# Swapping residues in a minibinder against a DUF3224 protein

The target is the DUF3224 domain-containing protein from Burkholderia gladioli.

Target sequence: MGRHAIEKTYHGGLAGHSLGEMLSAGQPQQAKAGYVAIESFEGTLDGRSGGFALAHLGEMDAGSEFLRIGIVPGSGTGELAGIKGQLQIRREAGRHDYTLTYWMA

Starting binder sequence: VKTVTIRGVTVKLRLLRRRRKSKKEEEEEEEEERRAEELAEMLMRLSFPEFLRALRNLNGSFEEGMAAWIFFNI

Computed backbone of the complex, before any changes:
Amino acid sequence: MGRHAIEKTYHGGLAGHSLGEMLSAGQPQQAKAGYVAIESFEGTLDGRSGGFALAHLGEMDAGSEFLRIGIVPGSGTGELAGIKGQLQIRREAGRHDYTLTYWMA
Amino acid sequence: VKTVTIRGVTVKLRLLRRRRKSKKEEEEEEEEERRAEELAEMLMRLSFPEFLRALRNLNGSFEEGMAAWIFFNI
């Protein structure tokens, strides 16, 4: 089982920094692995200042992949209080494209 | 509902251990993370199955392979 600290810097419409922790298991060279993580973001989203947490669940099994990254309910702070949403990561043409879909509840 | 495109994400992973790390152990961990990031970036153009095949053929350690998979995905 692996344990890692995560640091991220986001650029664009979501801009800021996050810190998090990850637990992982499996045999990635055999295409069988999984991870969970929580990261805490602070910065700006579409001009709103504040923070929120993201929770990850990722899995792969012999060519099948599952990835869900969601905003932790109740984790919004500042101008982001009440935020809900999901993060999508798409791998195309040698790039990672990240899209956050969100709303205020 | 709003959608925001994120134009870049810089990711850094650090292995967490129970015991105090020596300077040598810290340097080894940093190098392993660097190698995993470089490997993932070099292989980003591949499909996921092709990426995993390349990992298998590079004789990486378990930790290096896990970190590279994570970099490839996050």
């Amino acid at each position: 089982m692996g344990r890692h600290a995560i640091e991220k810097t986001y650029h664009g419409g979501l801009a800021g920094h996050s810190l998090g922790e990850m637990l992982s298991a499996g045999q990635p060279q055999q295409a069988k692995a999984g991870y969970v993580a929580i990261e805490s973001f602070e910065g700006t989203l579409d001009g709103r200042s504040g923070g929120f947490a993201l929770a990850h669940l990722g899995e792969m099994d012999a060519g099948s992949e599952f990835l869900r990254i969601g905003i932790v309910p109740g984790s919004g702070t500042g101008e982001l209080a009440g935020i809900k949403g999901q993060l999508q990561i798409r791998r195309e043409a040698g790039r990672h494209d990240y899209t956050l879909t969100y709303w205020m509840a | 509902v709003k959608t925001v495109t994120i134009r870049g994400v810089t990711v850094k992973l650090r292995l967490l251990r129970r015991r105090r790390k020596s300077k040598k152990e810290e340097e080894e961990e940093e190098e392993e993370e660097r190698r995993a990031e470089e490997l993932a970036e070099m292989l980003m153009r591949l499909s996921f199955p092709e990426f995993l095949r390349a990992l298998r053929n590079l004789n990486g350690s378990f930790e290096e392979g896990m970190a590279a998979w994570i970099f490839f995905n996050i």

All structures and outcomes here are computed predictions, and none has been checked at the bench.

## Design 1: K12Y, G65E and F72Y

With K12Y, G65E and F72Y, predicted affinity falls. In the starting binder, Lys12 pairs its backbone with target Glu7, Gly65 grazes target Pro28, and Phe72 rests against target Arg91. The variant cannot be placed reliably, so its contacts cannot identify the cause. The starting sequence remains the working design.

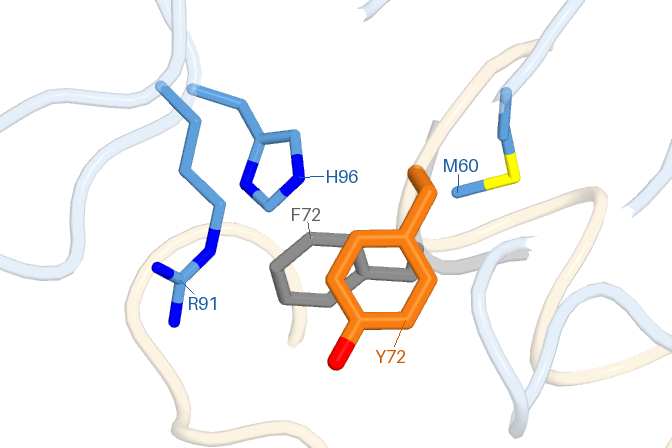
F72Y is shown with the old side chain gray, the new one orange, and target Met60, Arg91 and His96 blue. Only one of the repeated predictions is pictured each time, with dashes for its possible hydrogen bonds; some don't hold up in repeat predictions, and the text doesn't count them.

## Design 2: K2R, R56E and F72D

Combining K2R, R56E and F72D is expected to hurt. Binder Lys2 originally lies along target Tyr102, and binder Arg56 just reaches target Gln29. No dependable pose emerges for the variant. This and the previous design both replace binder Phe72, which suggests its ring matters, but neither isolates it.

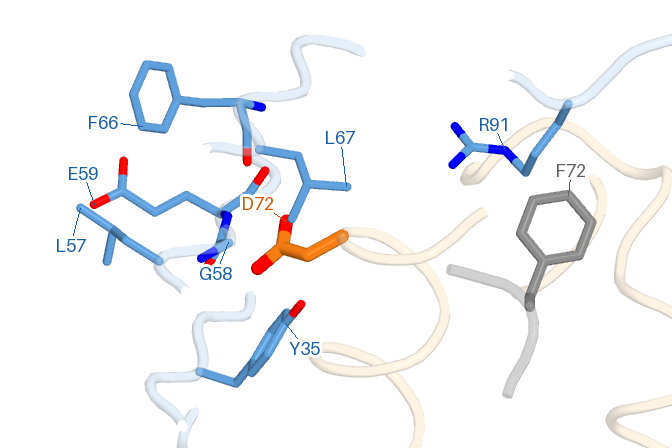
F72D, with the variant laid onto the earlier pose, is drawn with target Tyr35, Glu59 and Arg91.

## Design 3: V4L, V9F and N73E

V4L, V9F and N73E leave predicted affinity about where it was. Binder Leu4 touches target Leu14 in place of Leu45, and binder Phe9 trades target Lys8 for His96. Binder Glu73 turns a hydrogen bond with target Arg91 into a salt bridge, but sits near the like charge of target Glu65. Gains and costs may cancel, and the working design stays unchanged.

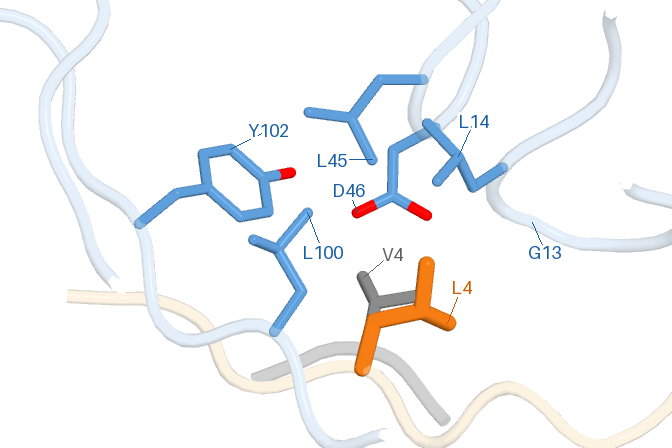
V4L is shown among target Gly13, Leu14, Leu45 and Leu100.

## Design 4: R7Q and I70L

The variant carrying R7Q and I70L is expected to be a stronger binder. In the binder's third helix, Ile70 touches only target Met22, whereas Leu70 also reaches target His4, Ser24 and Tyr35. Leucine branches farther from the backbone, which may suit this patch. On the first strand, Gln7 keeps the backbone hydrogen bond to target His11 and adds contact with Gly12. Either swap could be responsible, and both enter the working design.

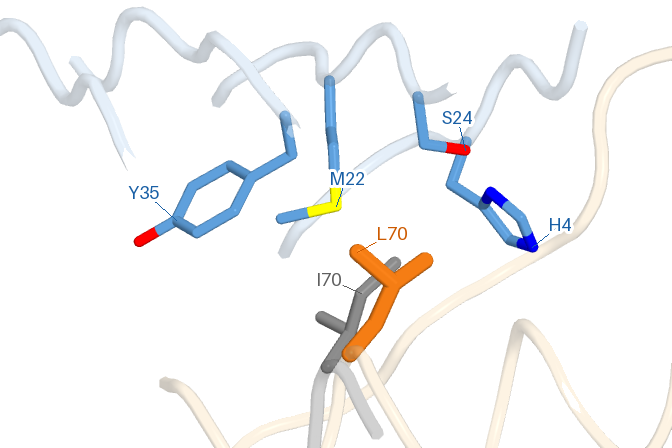
I70L is shown with target His4, Met22, Ser24 and Tyr35.

## Design 5: W69T

W69T alone is inferior by the score. Trp69, on the binder's third helix, spreads across target Pro28, Ala33, Gly34, Tyr35 and Met60, while Thr69 holds no lasting contact. A small polar side chain probably cannot cover the surface that the broad indole ring does.

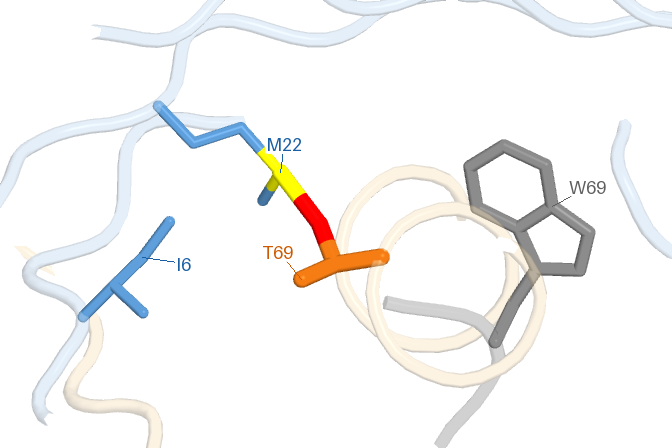
W69T, with the old binder laid onto the new pose, is drawn with target Ile6 and Met22.

## Design 6: V9T

Predicted affinity falls with V9T. Val9, in the loop between the binder's strands, nestles against target Lys8, Tyr10 and Tyr98. Threonine has nearly the same shape but replaces a methyl with a hydroxyl. The variant's placement is uncertain, so a preference for nonpolar character here is only an inference.

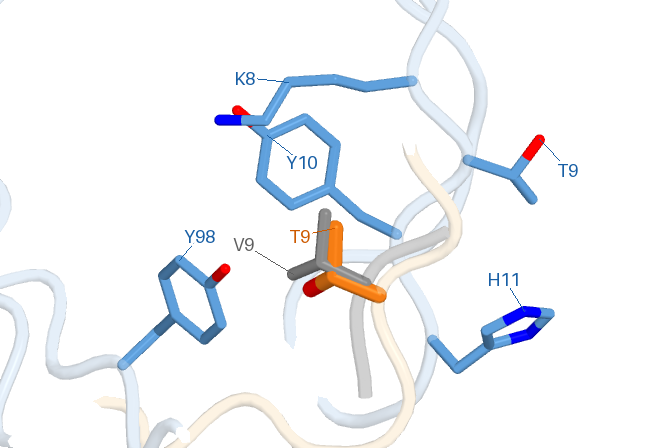
V9T appears beside target Lys8, Tyr10 and Tyr98.

## Design 7: R45L, L52F, G60S and F71P

R45L, L52F, G60S and F71P together are expected to give a weaker binder. The old residues touch target Gly94, Ala62, Gln29 and His96, respectively, the last two only lightly. None of the replacements keeps a stable contact. The pose shifts, and binder Met44 and Phe48 lose target His96 and Met60. Proline may distort the third helix, though its effect is not isolated.

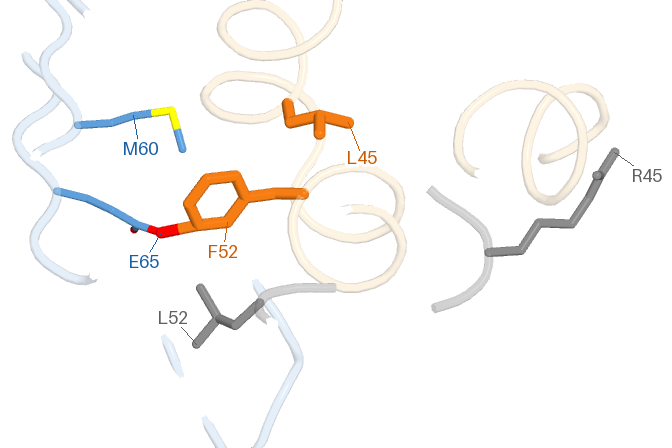
L52F and R45L, with the old binder laid onto the new pose, are drawn with target Met60 and Glu65.

## Design 8: V9F

On its own, V9F is expected to hurt. Binder Phe9 meets the same target residues as valine: Lys8, Tyr10 and Tyr98. Nearby, however, binder Gln7 loses its backbone bond to target His11 and its contact with Gly12. The ring may be too bulky for this loop to sit comfortably.

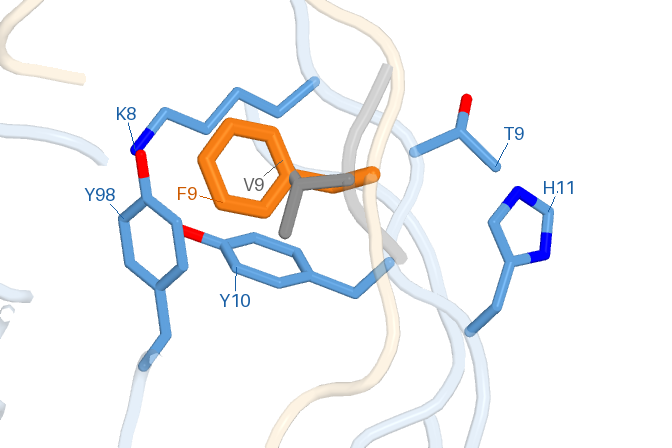
V9F is shown with target Lys8, Tyr10, His11 and Tyr98.

## Design 9: V4L

With V4L alone, predicted affinity rises. This first-strand position keeps its backbone bond to target Leu100 and its contact with Gly13, while exchanging target Leu45 and Tyr102 for Leu14. The longer side chain may fit this hydrophobic patch better, although binder Ile6 and Gln7 lose some contacts. Leu4 joins the working design. In design 3, V9F may have masked its benefit.

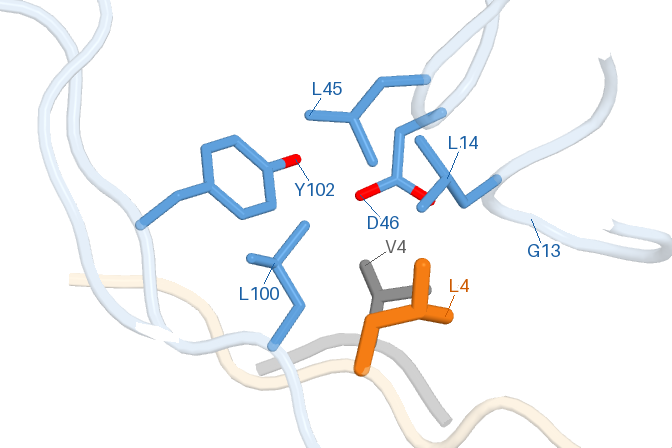
V4L appears with target Gly13, Leu14, Leu45 and Tyr102.

## Design 10: L16Q

The L16Q variant is inferior by the score. Just past the binder's second strand, Gln16 retains leucine's backbone bond to target Arg3 and its packing against Arg3, His4 and Ala5, so local contacts do not explain the result. Farther away, the binder's second helix loses contacts with target Met60 and Ala62.

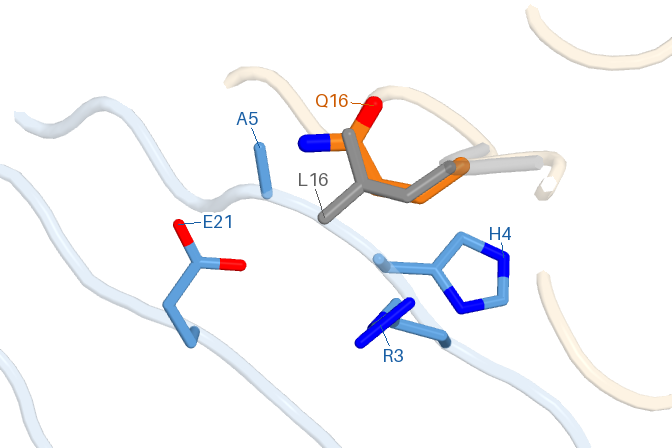
L16Q is shown alongside target Arg3, His4 and Ala5.

## Design 11: I6Q, M44A and I74E

Predicted affinity falls sharply with I6Q, M44A and I74E. Binder Gln6 gains hydrogen bonds to the target backbone but gives up isoleucine's packing against target Tyr98. Shortening Met44 in the first helix removes contact with target Arg95 and His96. At the binder's end, Glu74 forms a salt bridge with target Lys8 and hydrogen bonds with Tyr35 and His56, yet lies near target Glu39. The new polar bonds probably fail to repay the lost hydrophobic packing and the cost of shedding water.

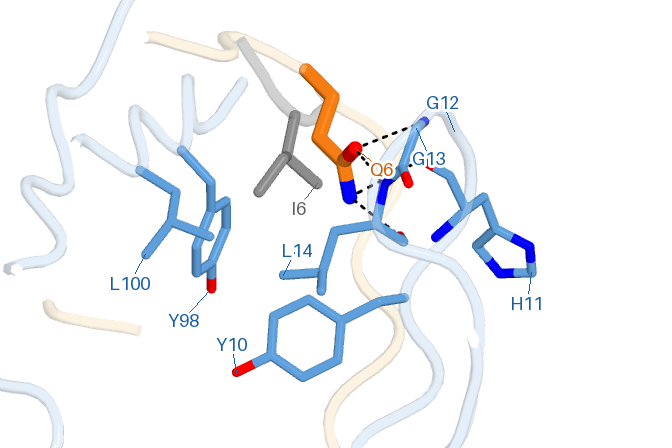
I6Q is shown among target His11, Gly13, Leu14 and Tyr98.

## Design 12: L70E

L70E is expected to make a much weaker binder. Binder Leu70 sits against target His4, Met22, Ser24 and Tyr35, and the glutamate variant finds no trustworthy placement. Since isoleucine and leucine are both accommodated, burying a charge is the likely problem.

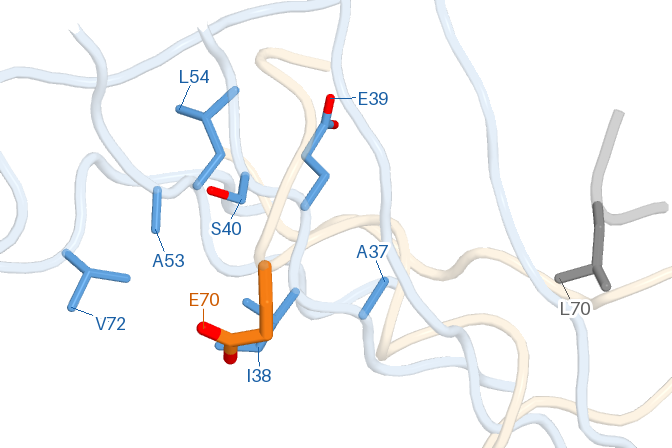
L70E, with the variant laid onto the earlier pose, is drawn with target Ala37, Glu39 and Leu54.

## Design 13: I6Q, L15P and E63D

The set I6Q, L15P and E63D is far inferior by the score. In the working design, Ile6 contacts target Leu14 and Tyr98, Leu15 contacts target His4, and Glu63 has no regular partner. The new pose is too uncertain to read. A polar residue at position 6 and a proline in the second strand are both plausible causes.

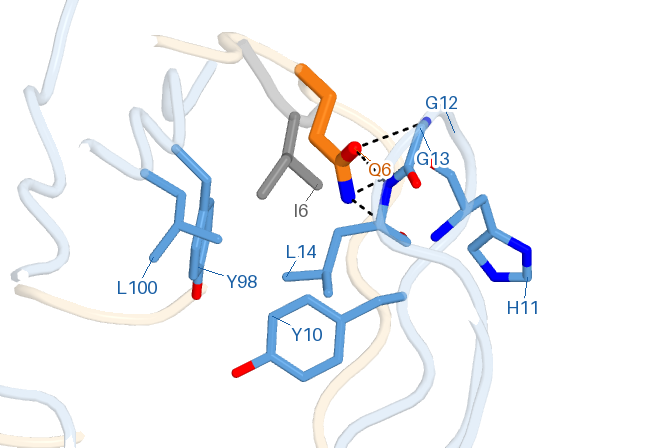
I6Q appears with target Tyr10, Leu14 and Tyr98.

## Design 14: F48L, L52V, G60V and E63D

Together, F48L, L52V, G60V and E63D are expected to help. On the binder's second helix, Leu48 keeps target Met60 and Glu65 while releasing Ala62 and Gly63, and Val52 moves from target Ala62 to Gln29, Ala31 and Met60. Binder Val60 makes a backbone hydrogen bond to target Gln29, which glycine only brushed, while Asp63 stays unengaged. Smaller hydrophobic residues may let the helix settle better, but no single swap can be credited. All four are carried forward.

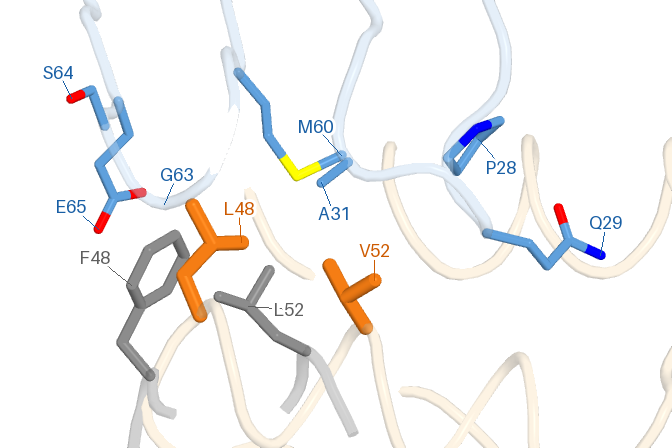
F48L and L52V are shown with target Gln29, Ala31, Met60 and Glu65.

## Design 15: W69L

With W69L, predicted affinity falls steeply. Binder Leu69 still reaches target Pro28 and Met60 and adds Ala31, but loses Ala33, Gly34 and Tyr35. Taken with W69T, this suggests that hydrophobicity is not enough and that the site favors tryptophan's large, flat face.

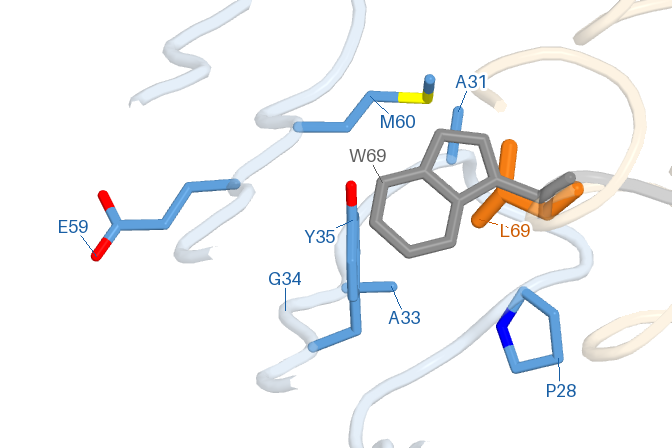
W69L is shown with target Pro28, Ala33, Gly34, Tyr35 and Met60.

## Design 16: L13V, M44A and I74E

L13V, M44A and I74E are expected to hurt badly. Beforehand, binder Leu13 touches target Ile6, binder Met44 lies against target Arg91, Gly94 and His96, and binder Ile74 meets target Met22. No reliable complex is predicted afterward. M44A and I74E also feature in the large loss of design 11, which casts suspicion on them without separating their effects.

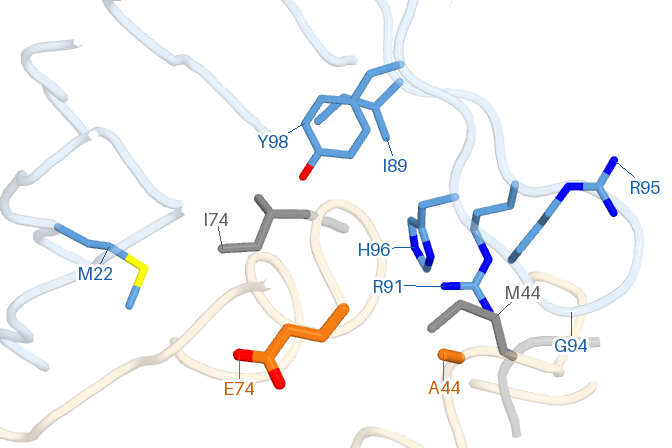
M44A and I74E appear with target Met22, Arg91, His96 and Tyr98.

## Design 17: T10E

T10E makes no clear difference by the score. On the binder's second strand, Glu10 preserves the backbone bond to target Thr9, adds packing against it, and hydrogen bonds to target His11. These additions may be worth little in competition with water. The working design keeps threonine.

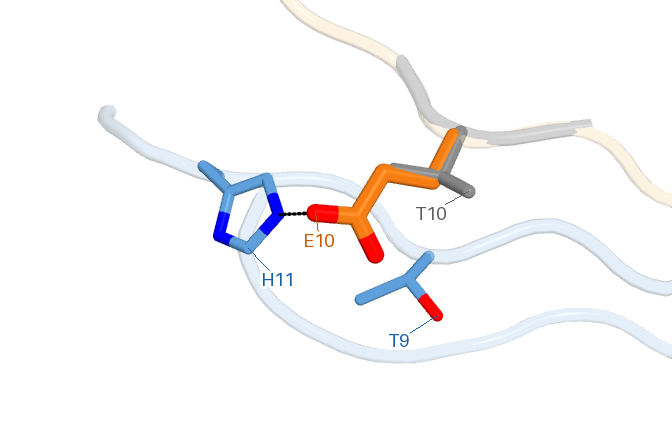
T10E is shown beside target Thr9 and His11.

## Design 18: V9Q, T10H, L13S and L15K

The variant with V9Q, T10H, L13S and L15K is expected to be a far weaker binder. Binder Val9, Leu13 and Leu15 normally cover target Tyr10, Ile6 and His4, respectively, while Thr10 pairs with target Thr9. The variant has no well-defined position on the target. Making those hydrophobic residues polar probably removes the packing that supports the strand pairing.

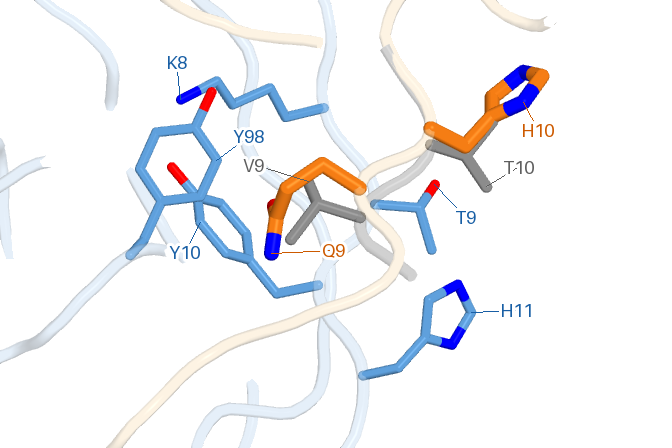
V9Q and T10H appear with target Lys8, Thr9, Tyr10 and Tyr98.

## Design 19: V9P, T10E and F71L

The combination of V9P, T10E and F71L is superior by the score. Binder Pro9 keeps valine's contacts with target Lys8, Tyr10 and Tyr98, and Glu10 still pairs with target Thr9. Binder Leu71 loses the backbone bond that Phe71 made to target His96, but binder Gly8 gains one to that residue, and Thr5 bonds to target Thr99. Compact, nonpolar proline may stabilize the turn, although its contribution is not isolated. All three swaps are kept.

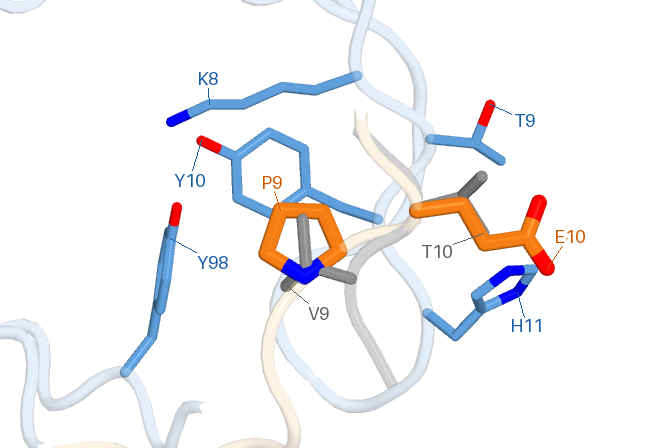
V9P and T10E are shown with target Lys8, Thr9, Tyr10 and Tyr98.

## The resulting binder

Design 19 is the best overall and is expected to be a far stronger binder than the start. It carries V4L, R7Q, V9P, T10E, F48L, L52V, G60V, E63D, I70L and F71L.

Final sequence: VKTLTIQGPEVKLRLLRRRRKSKKEEEEEEEEERRAEELAEMLMRLSLPEFVRALRNLNVSFDEGMAAWLLFNI

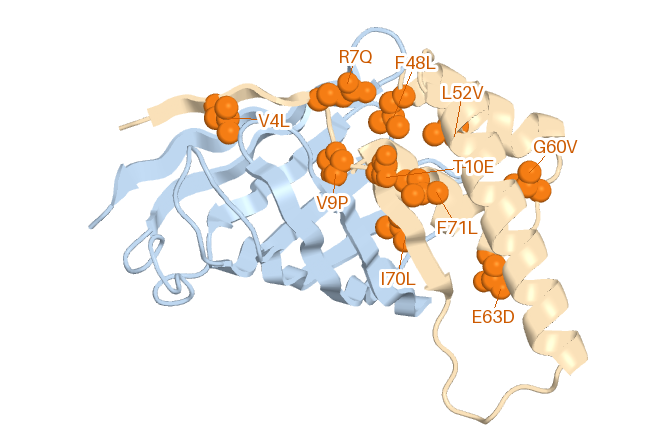
The whole final complex shows the target in pale blue and the binder in pale orange, with side chains that differ from the start as orange spheres.

## What this target wants

The predictions favor two binder strands that pair with the target backbone, one along target Tyr98 to Tyr102 and the other along Arg3 to Thr9, supported by nonpolar side chains. On the binder, leucine is preferred to valine at position 4 and to glutamine at 16. Position 9 suits compact valine or proline over threonine or phenylalanine. Grouped swaps also argue for keeping Ile6, Leu13 and Leu15, while position 10 accepts threonine or glutamate.

Among the binder's helices, the clearest preferences are Trp69 across target Ala33 to Tyr35 and a hydrophobic residue such as Leu70 against target Met22. Less direct evidence supports modest aliphatic residues at binder positions 48 and 52 around target Met60, and retaining binder Met44, Phe72 and Ile74.

The predictions disfavor shrinking Trp69, placing polar or charged groups at the hydrophobic positions even when they add hydrogen bonds, and, more tentatively, putting proline inside a strand or helix.